How does a small protein grip a site where greasy side chains, exposed backbone and acidic groups sit side by side? This DNA methylase from Helsingorvirus poses that problem, with a hydrophobic strand running beside a helix and polar loops.

The target sequence, possibly one domain of the enzyme: MNDRIKILNKLADEIKSLPVLVIGTHNQNILEGSDDRYGLIFIDGDHSAEQVEKDIVNAWKALNPGGAIAINNCKPYTKEMQTMPRMQSQWTGDTWRAVEGFKKEYPAIRTQDLGGKYGMIAIHKTKRKGKTPKIGFIDNESTYEEMRAIWDKED

The starting minibinder, 67 residues long: RLPRYVVELRHRGHRVQVDIALVPEGDRWHPRVPRVRAPASIPRADLRELAQRALDAMRRFLREDDR

Modelled complex:
Amino acid sequence: MNDRIKILNKLADEIKSLPVLVIGTHNQNILEGSDDRYGLIFIDGDHSAEQVEKDIVNAWKALNPGGAIAINNCKPYTKEMQTMPRMQSQWTGDTWRAVEGFKKEYPAIRTQDLGGKYGMIAIHKTKRKGKTPKIGFIDNESTYEEMRAIWDKED
Amino acid sequence: RLPRYVVELRHRGHRVQVDIALVPEGDRWHPRVPRVRAPASIPRADLRELAQRALDAMRRFLREDDR
């Protein structure tokens, strides 16, 4: 059983977070202009880097201090899994470009590899005030092959 | 104990939250016990529809994990 829910429940327990918000295609931009706060926000909607970047920025604003963003589909196994547009059923989009770009732009913000079928990454918000992520961090320079090689060394 | 999962929906210009429990049964998770949090102006019949929309969205989300 590929079990995103077990991973999310474990993360929620570790950070003591009580509402888990799921961002999917049904509510893709729901956090725009929201004053609601969440302990854990799971991003699993549109898998384009542009939408994932937007989702990260909006989710950060909606996180309680000490909360986390969990992002699905961050480490595709093959080049075909991450093409834009989608060409097969097993597909991550180019989500990785937003997440890896985020890591490069905000190295002081803690990220965590949660594992999972196509790689889930957590972004942690400290309880102290720090940098606020802004649009403009997508990695359009790296090739998939370069990034896969990096992930392979990490694994 | 188990975290609540929230599905947020837009309905007729209102932001609506539906709290859902994810309960394990065998090798699968099942959405249960939807609780709609919405403005009082929203009709009771709409609350039932919103609960079902949130359950369906969560079921879709859970099915995609099996790809």

Every structure and binding verdict here comes from computation, with nothing measured. Each step makes replacements in the binder and is compared with the baseline, the best design so far.

### Step 1: Position 5

Q: On the binder's first strand, Y5 contacts target I5, L8, V20 and V22 and hydrogen-bonds to N9. Your verdict on Y to I at position 5: tighter, looser or the same predicted binding?

A: Much looser, with no reliable pose. Isoleucine probably cannot bridge the target's helix and strand as tyrosine does.

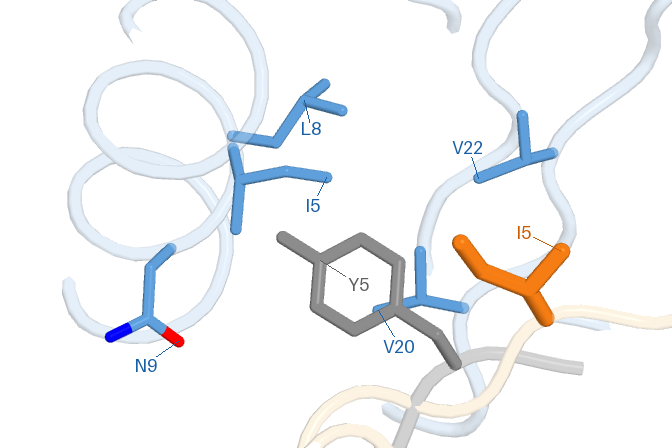
Y (gray) to I (orange) at position 5, with target I5, L8, N9, V20 and V22 (blue). Here and below, any dashes link polar atoms that lie close in one sampled model; the text goes by what most predictions agree on, which may be fewer bonds.

### Step 2: Position 61

Q: On the binder's helix, F61 rests against target R4, V22, F42 and D44. Up, down or flat: predicted binding after F to A at position 61?

A: Down. Alanine keeps only a backbone hydrogen bond to target R4, likely leaving hydrophobic space unfilled.

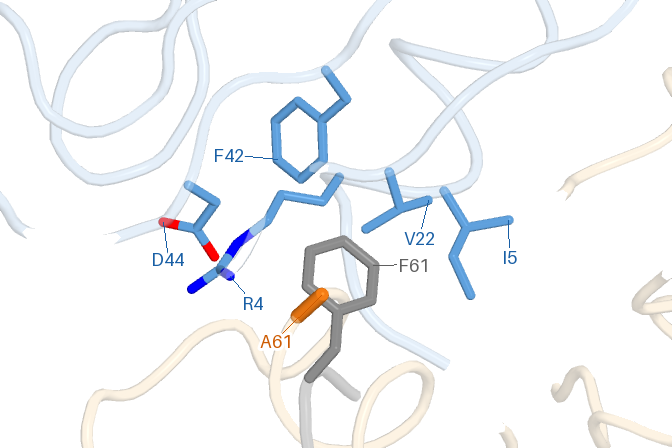
F to A at position 61, near target R4, V22, F42 and D44.

### Step 3: Positions 5 and 65

Q: Binder Y5 spans the target's helix and strand, while loop residue D65 hydrogen-bonds to target N2 and forms a salt bridge with R4. Would I regret ordering Y to M at position 5 with D to Q at position 65?

A: Probably; predicted binding gets worse. Methionine keeps the hydrophobic contacts and glutamine still touches target R4, but their predecessors' hydrogen bonds and salt bridge vanish. Either replacement could be responsible.

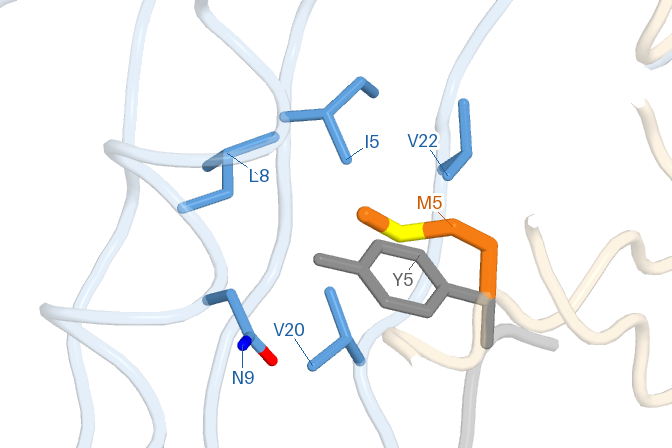
Y to M at position 5, near target I5, N9 and V20.

### Step 4: Position 5

Q: Binder Y5 has mostly greasy partners, including target V20 and V22. Can Y to L at position 5 out-bind the baseline?

A: No, it is predicted to fall far short, and its placement is uncertain. Hydrophobicity alone seems insufficient.

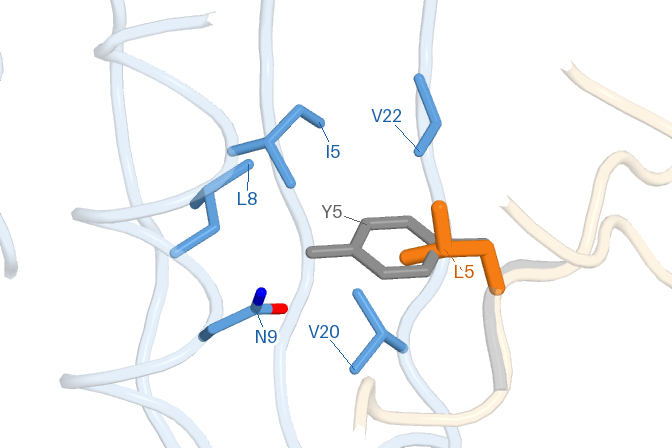
Y to L at position 5, near target L8, V20 and V22.

### Step 5: Position 5

Q: Binder Y5 hydrogen-bonds to target N9. Your verdict on Y to F at position 5: tighter, looser or the same?

A: Looser in the prediction, with no dependable pose. The drop is smaller than with isoleucine or leucine, suggesting that both ring and hydroxyl contribute.

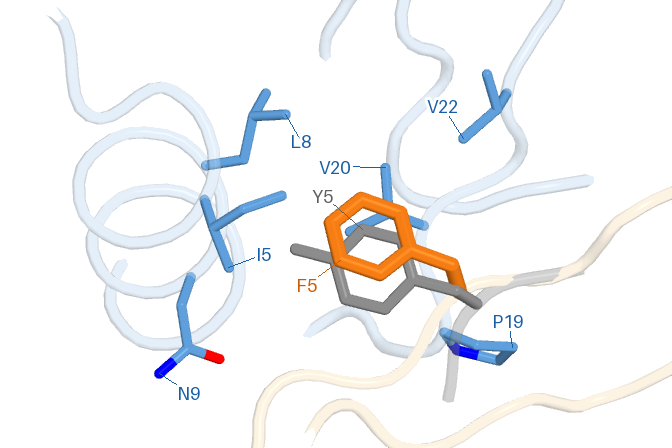
Y to F at position 5, near target N9, V20 and V22.

### Step 6: Position 27

Q: In a binder loop, D27 grazes target M1. Up, down or flat: modelled binding after D to G at position 27?

A: Down. Glycine makes no lasting contact, and binder Y5, V6 and F61 each lose some packing. The local contacts do not explain why.

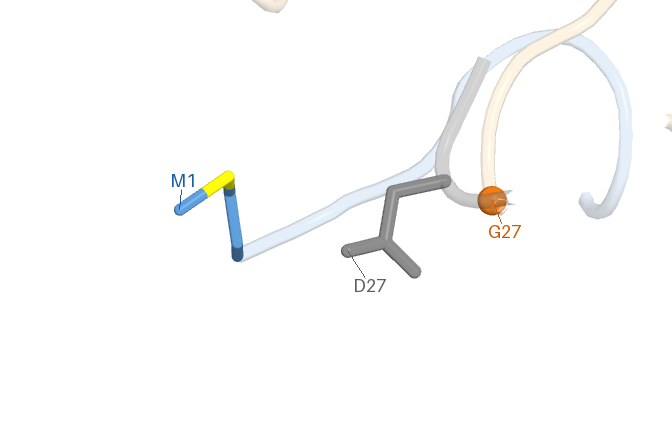
D to G at position 27, near target M1.

### Step 7: Positions 10 and 22

Q: On the binder's strands, R10 touches target I30 and L22 touches target I5. Would I regret ordering R to G at position 10 with L to E at position 22?

A: Probably; predicted binding gets much worse, and no clear pose emerges. Glycine may loosen the strand, or glutamate may suit its greasy neighbor poorly.

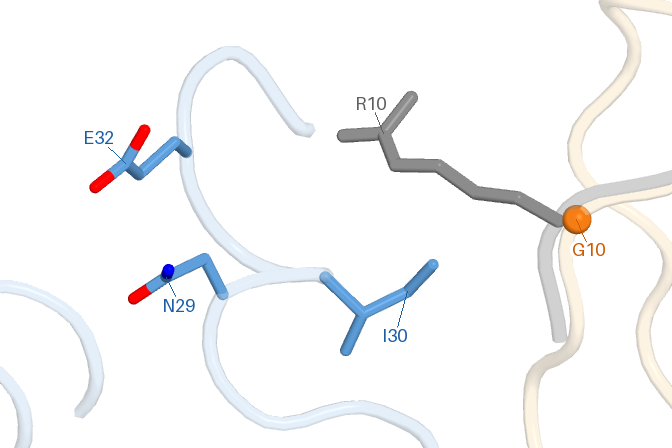
R to G at position 10, near target N29, I30 and E32.

### Step 8: Position 29

Q: On the binder's third strand, W29 lies against target D3, I5 and K6 and hydrogen-bonds to D3. Can W to S at position 29 out-bind the baseline?

A: No, its computed binding falls far short, without a trustworthy pose. Serine is probably too small to cover the start of the target's helix.

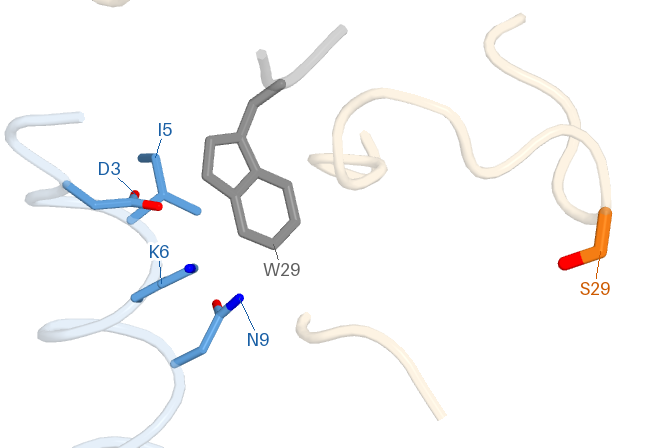
W to S at position 29, overlaid on the earlier pose, near target D3, I5 and K6.

### Step 9: Position 5

Q: Binder Y5 still reaches from target N9 to V22. Your verdict on Y to M at position 5 alone: tighter, looser or the same?

A: Much looser, the prediction says, with no settled pose. The missing ring and hydroxyl likely matter, though contacts cannot explain why the pair in step 3 suffers less.

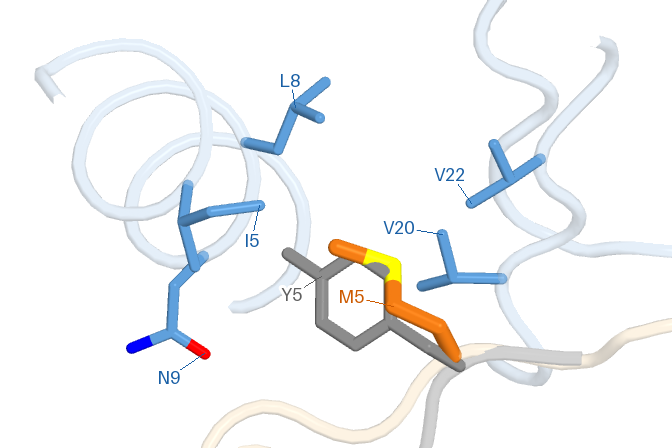
Y to M at position 5, near target L8, N9 and V22.

### Step 10: Position 7

Q: On the binder's first strand, V7 just brushes target H26. Up, down or flat: predicted binding after V to F at position 7?

A: Up, making this the baseline. Phenylalanine reaches target V22, and binder L9 now meets target H26, although contacts with target Y38, D36 and D44 are lost. The ring plausibly fills space that valine leaves open.

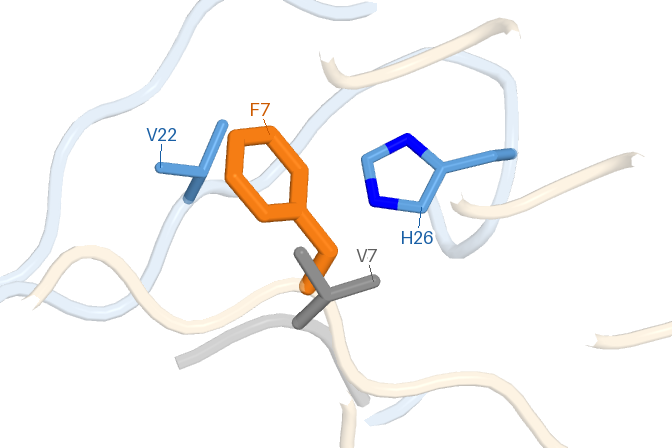
V to F at position 7, near target V22 and H26.

### Step 11: Positions 5 and 6

Q: Binder Y5 hydrogen-bonds to target N9, while V6 touches target P19, V20 and L21 and pairs with that strand's backbone. Would I regret ordering Y to T at position 5 with V to Y at position 6?

A: Probably; expected binding drops sharply, leaving no credible pose. Adjacent strand side chains point opposite ways, so the new tyrosine is unlikely to stand in for the old.

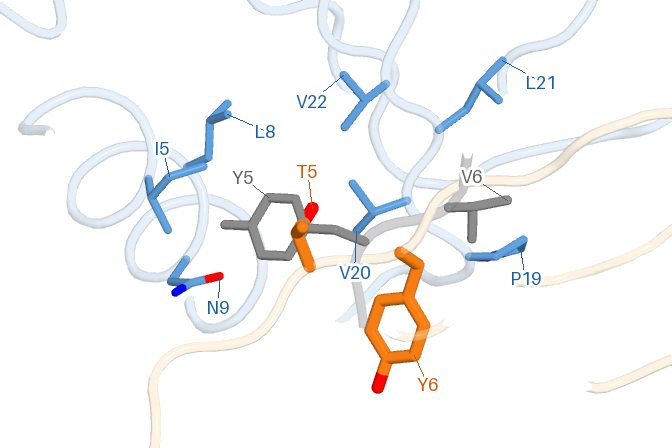
Y to T at position 5 and V to Y at position 6, near target N9 and P19 through V22.

### Step 12: Positions 62 and 64

Q: Around the end of the binder's helix, L62's backbone and E64 both hydrogen-bond to target N2. Can L to I at position 62 with E to G at position 64 out-bind the baseline?

A: Yes, it is predicted to, and both carry forward. Isoleucine only skims target I5, and glycine target R4, so contacts offer no clear explanation.

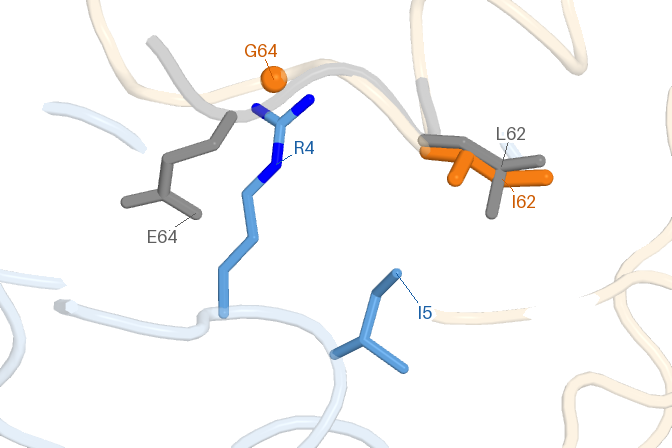
L to I at position 62 and E to G at position 64, near target R4 and I5, with the old binder overlaid on the new pose.

### Step 13: Position 8

Q: On the binder's first strand, E8 touches target I30, hydrogen-bonds to Y38 and sits near D36. Your verdict on E to L at position 8: tighter, looser or the same?

A: Tighter, as modelled, so it joins the baseline. Leucine gives up target Y38 but adds L21, keeping I30 and a backbone hydrogen bond to N27. It likely improves packing while relieving repulsion from target D36.

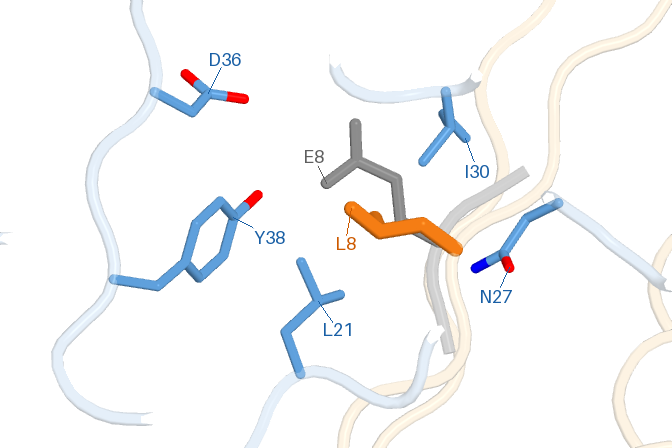
E to L at position 8, near target L21, I30, D36 and Y38.

### Step 14: Positions 27 and 61

Q: Binder D27 grazes target M1, and binder F61 now contacts target I5, L8, V22 and F42. Up, down or flat: predicted binding after D to G at position 27 with F to L at position 61?

A: Up, and both stay. Leucine sits against target R4, I5 and F42, glycine has no steady partner, and binder Y5 and F7 gain target I5 and H26, respectively. Leucine may let the strand settle while retaining bulk that alanine lacks. Glycine alone hurts in step 6, but neither replacement is isolated on this baseline.

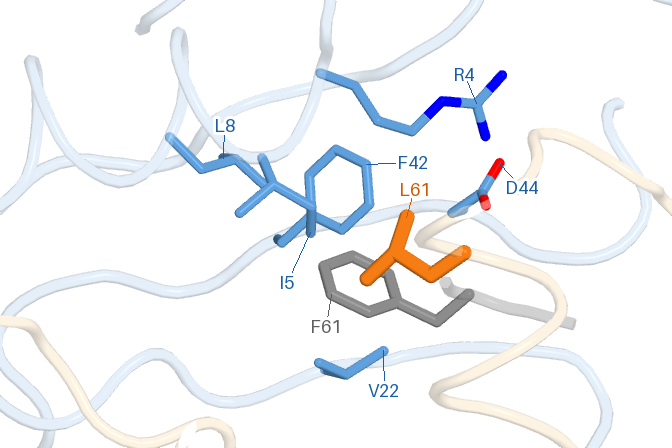
F to L at position 61, near target R4, I5 and F42.

### Step 15: Positions 3 and 4

Q: Binder loop residue P3 nestles against target N9, A12, L18 and V20, while binder R4 pairs with the backbone of target L18 and V20. Would I regret ordering P to W at position 3 with R to M at position 4?

A: Probably; predicted binding weakens. Tryptophan trades target A12 and V20 for D13, and methionine loses the backbone bond to L18. The strand pairing may be fraying.

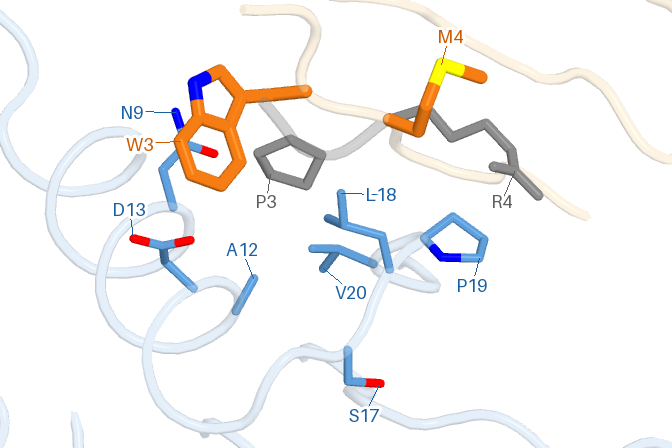
P to W at position 3 and R to M at position 4, near target A12, D13, L18 and V20.

### Step 16: Positions 7 and 64

Q: Binder F7 contacts target V22 and H26, while binder G64 brushes target R4. Can F to W at position 7 with G to W at position 64 out-bind the baseline?

A: No, it falls short in the prediction. Binder W7 loses target H26, and W64 meets target D3, which loses its hydrogen bond to binder W29. Either ring may be too bulky.

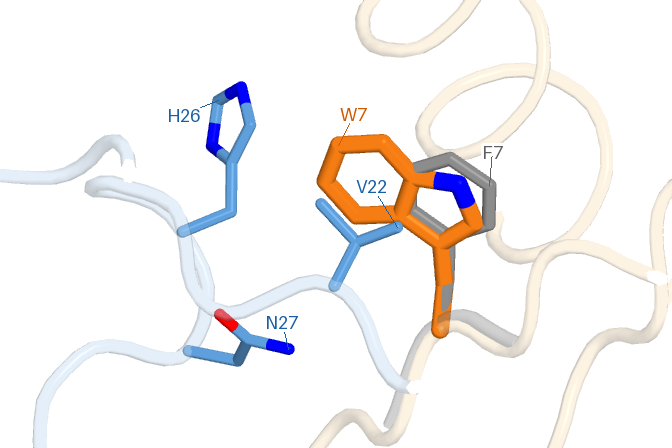
F to W at position 7, near target V22, H26 and N27.

### Step 17: Positions 5 and 10

Q: Binder Y5 bridges the target's helix and strand, while R10 touches target I30 and hydrogen-bonds to the backbone of Q28 and N29. Your verdict on Y to I at position 5 with R to M at position 10: tighter, looser or the same predicted binding?

A: Looser. Isoleucine keeps only target V20 and V22, and methionine scarcely reaches I30. Lost hydrogen bonds and packing at either position could explain it.

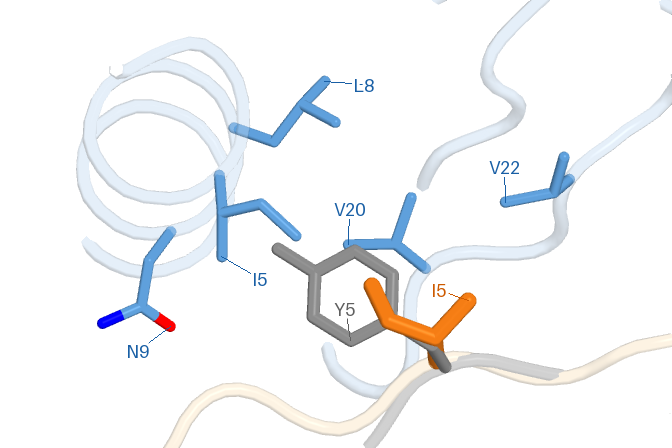
Y to I at position 5, near target N9, V20 and V22.

### What this target wants

The best design comes from step 14, with a confidently modelled interface and far better predicted binding than the start. It carries F7, L8, G27, L61, I62 and G64.

Its sequence: RLPRYVFLLRHRGHRVQVDIALVPEGGRWHPRVPRVRAPASIPRADLRELAQRALDAMRRLIRGDDR

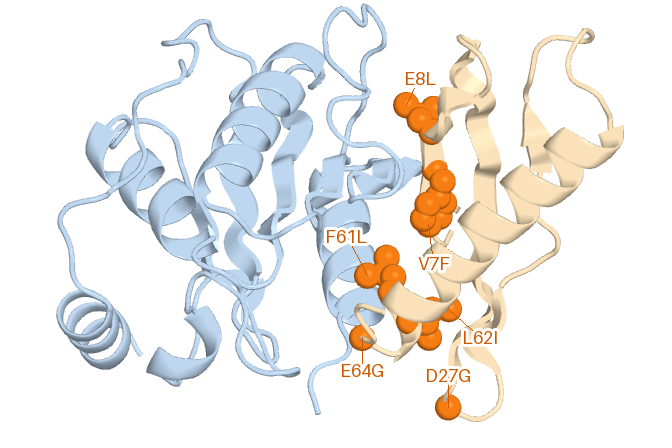
The final complex, with the target pale blue, the binder pale orange and changed side chains as orange spheres.

The predictions favor a binder strand that pairs with the backbone of target L18, V20 and V22 through positions 4 and 6. Along it, they favor tyrosine at 5 for packing and a hydrogen bond, phenylalanine at 7 against target V22 and H26, and leucine at 8 against target L21 and I30. Tryptophan at 29 and a sizeable hydrophobic residue at 61 cover the start of the target's helix. Support for binder P3, R10 and L22 comes only from paired replacements.

The predictions argue against every tested substitute for binder Y5, against tiny side chains at 29 or 61, and against an acid at 8, beside target D36.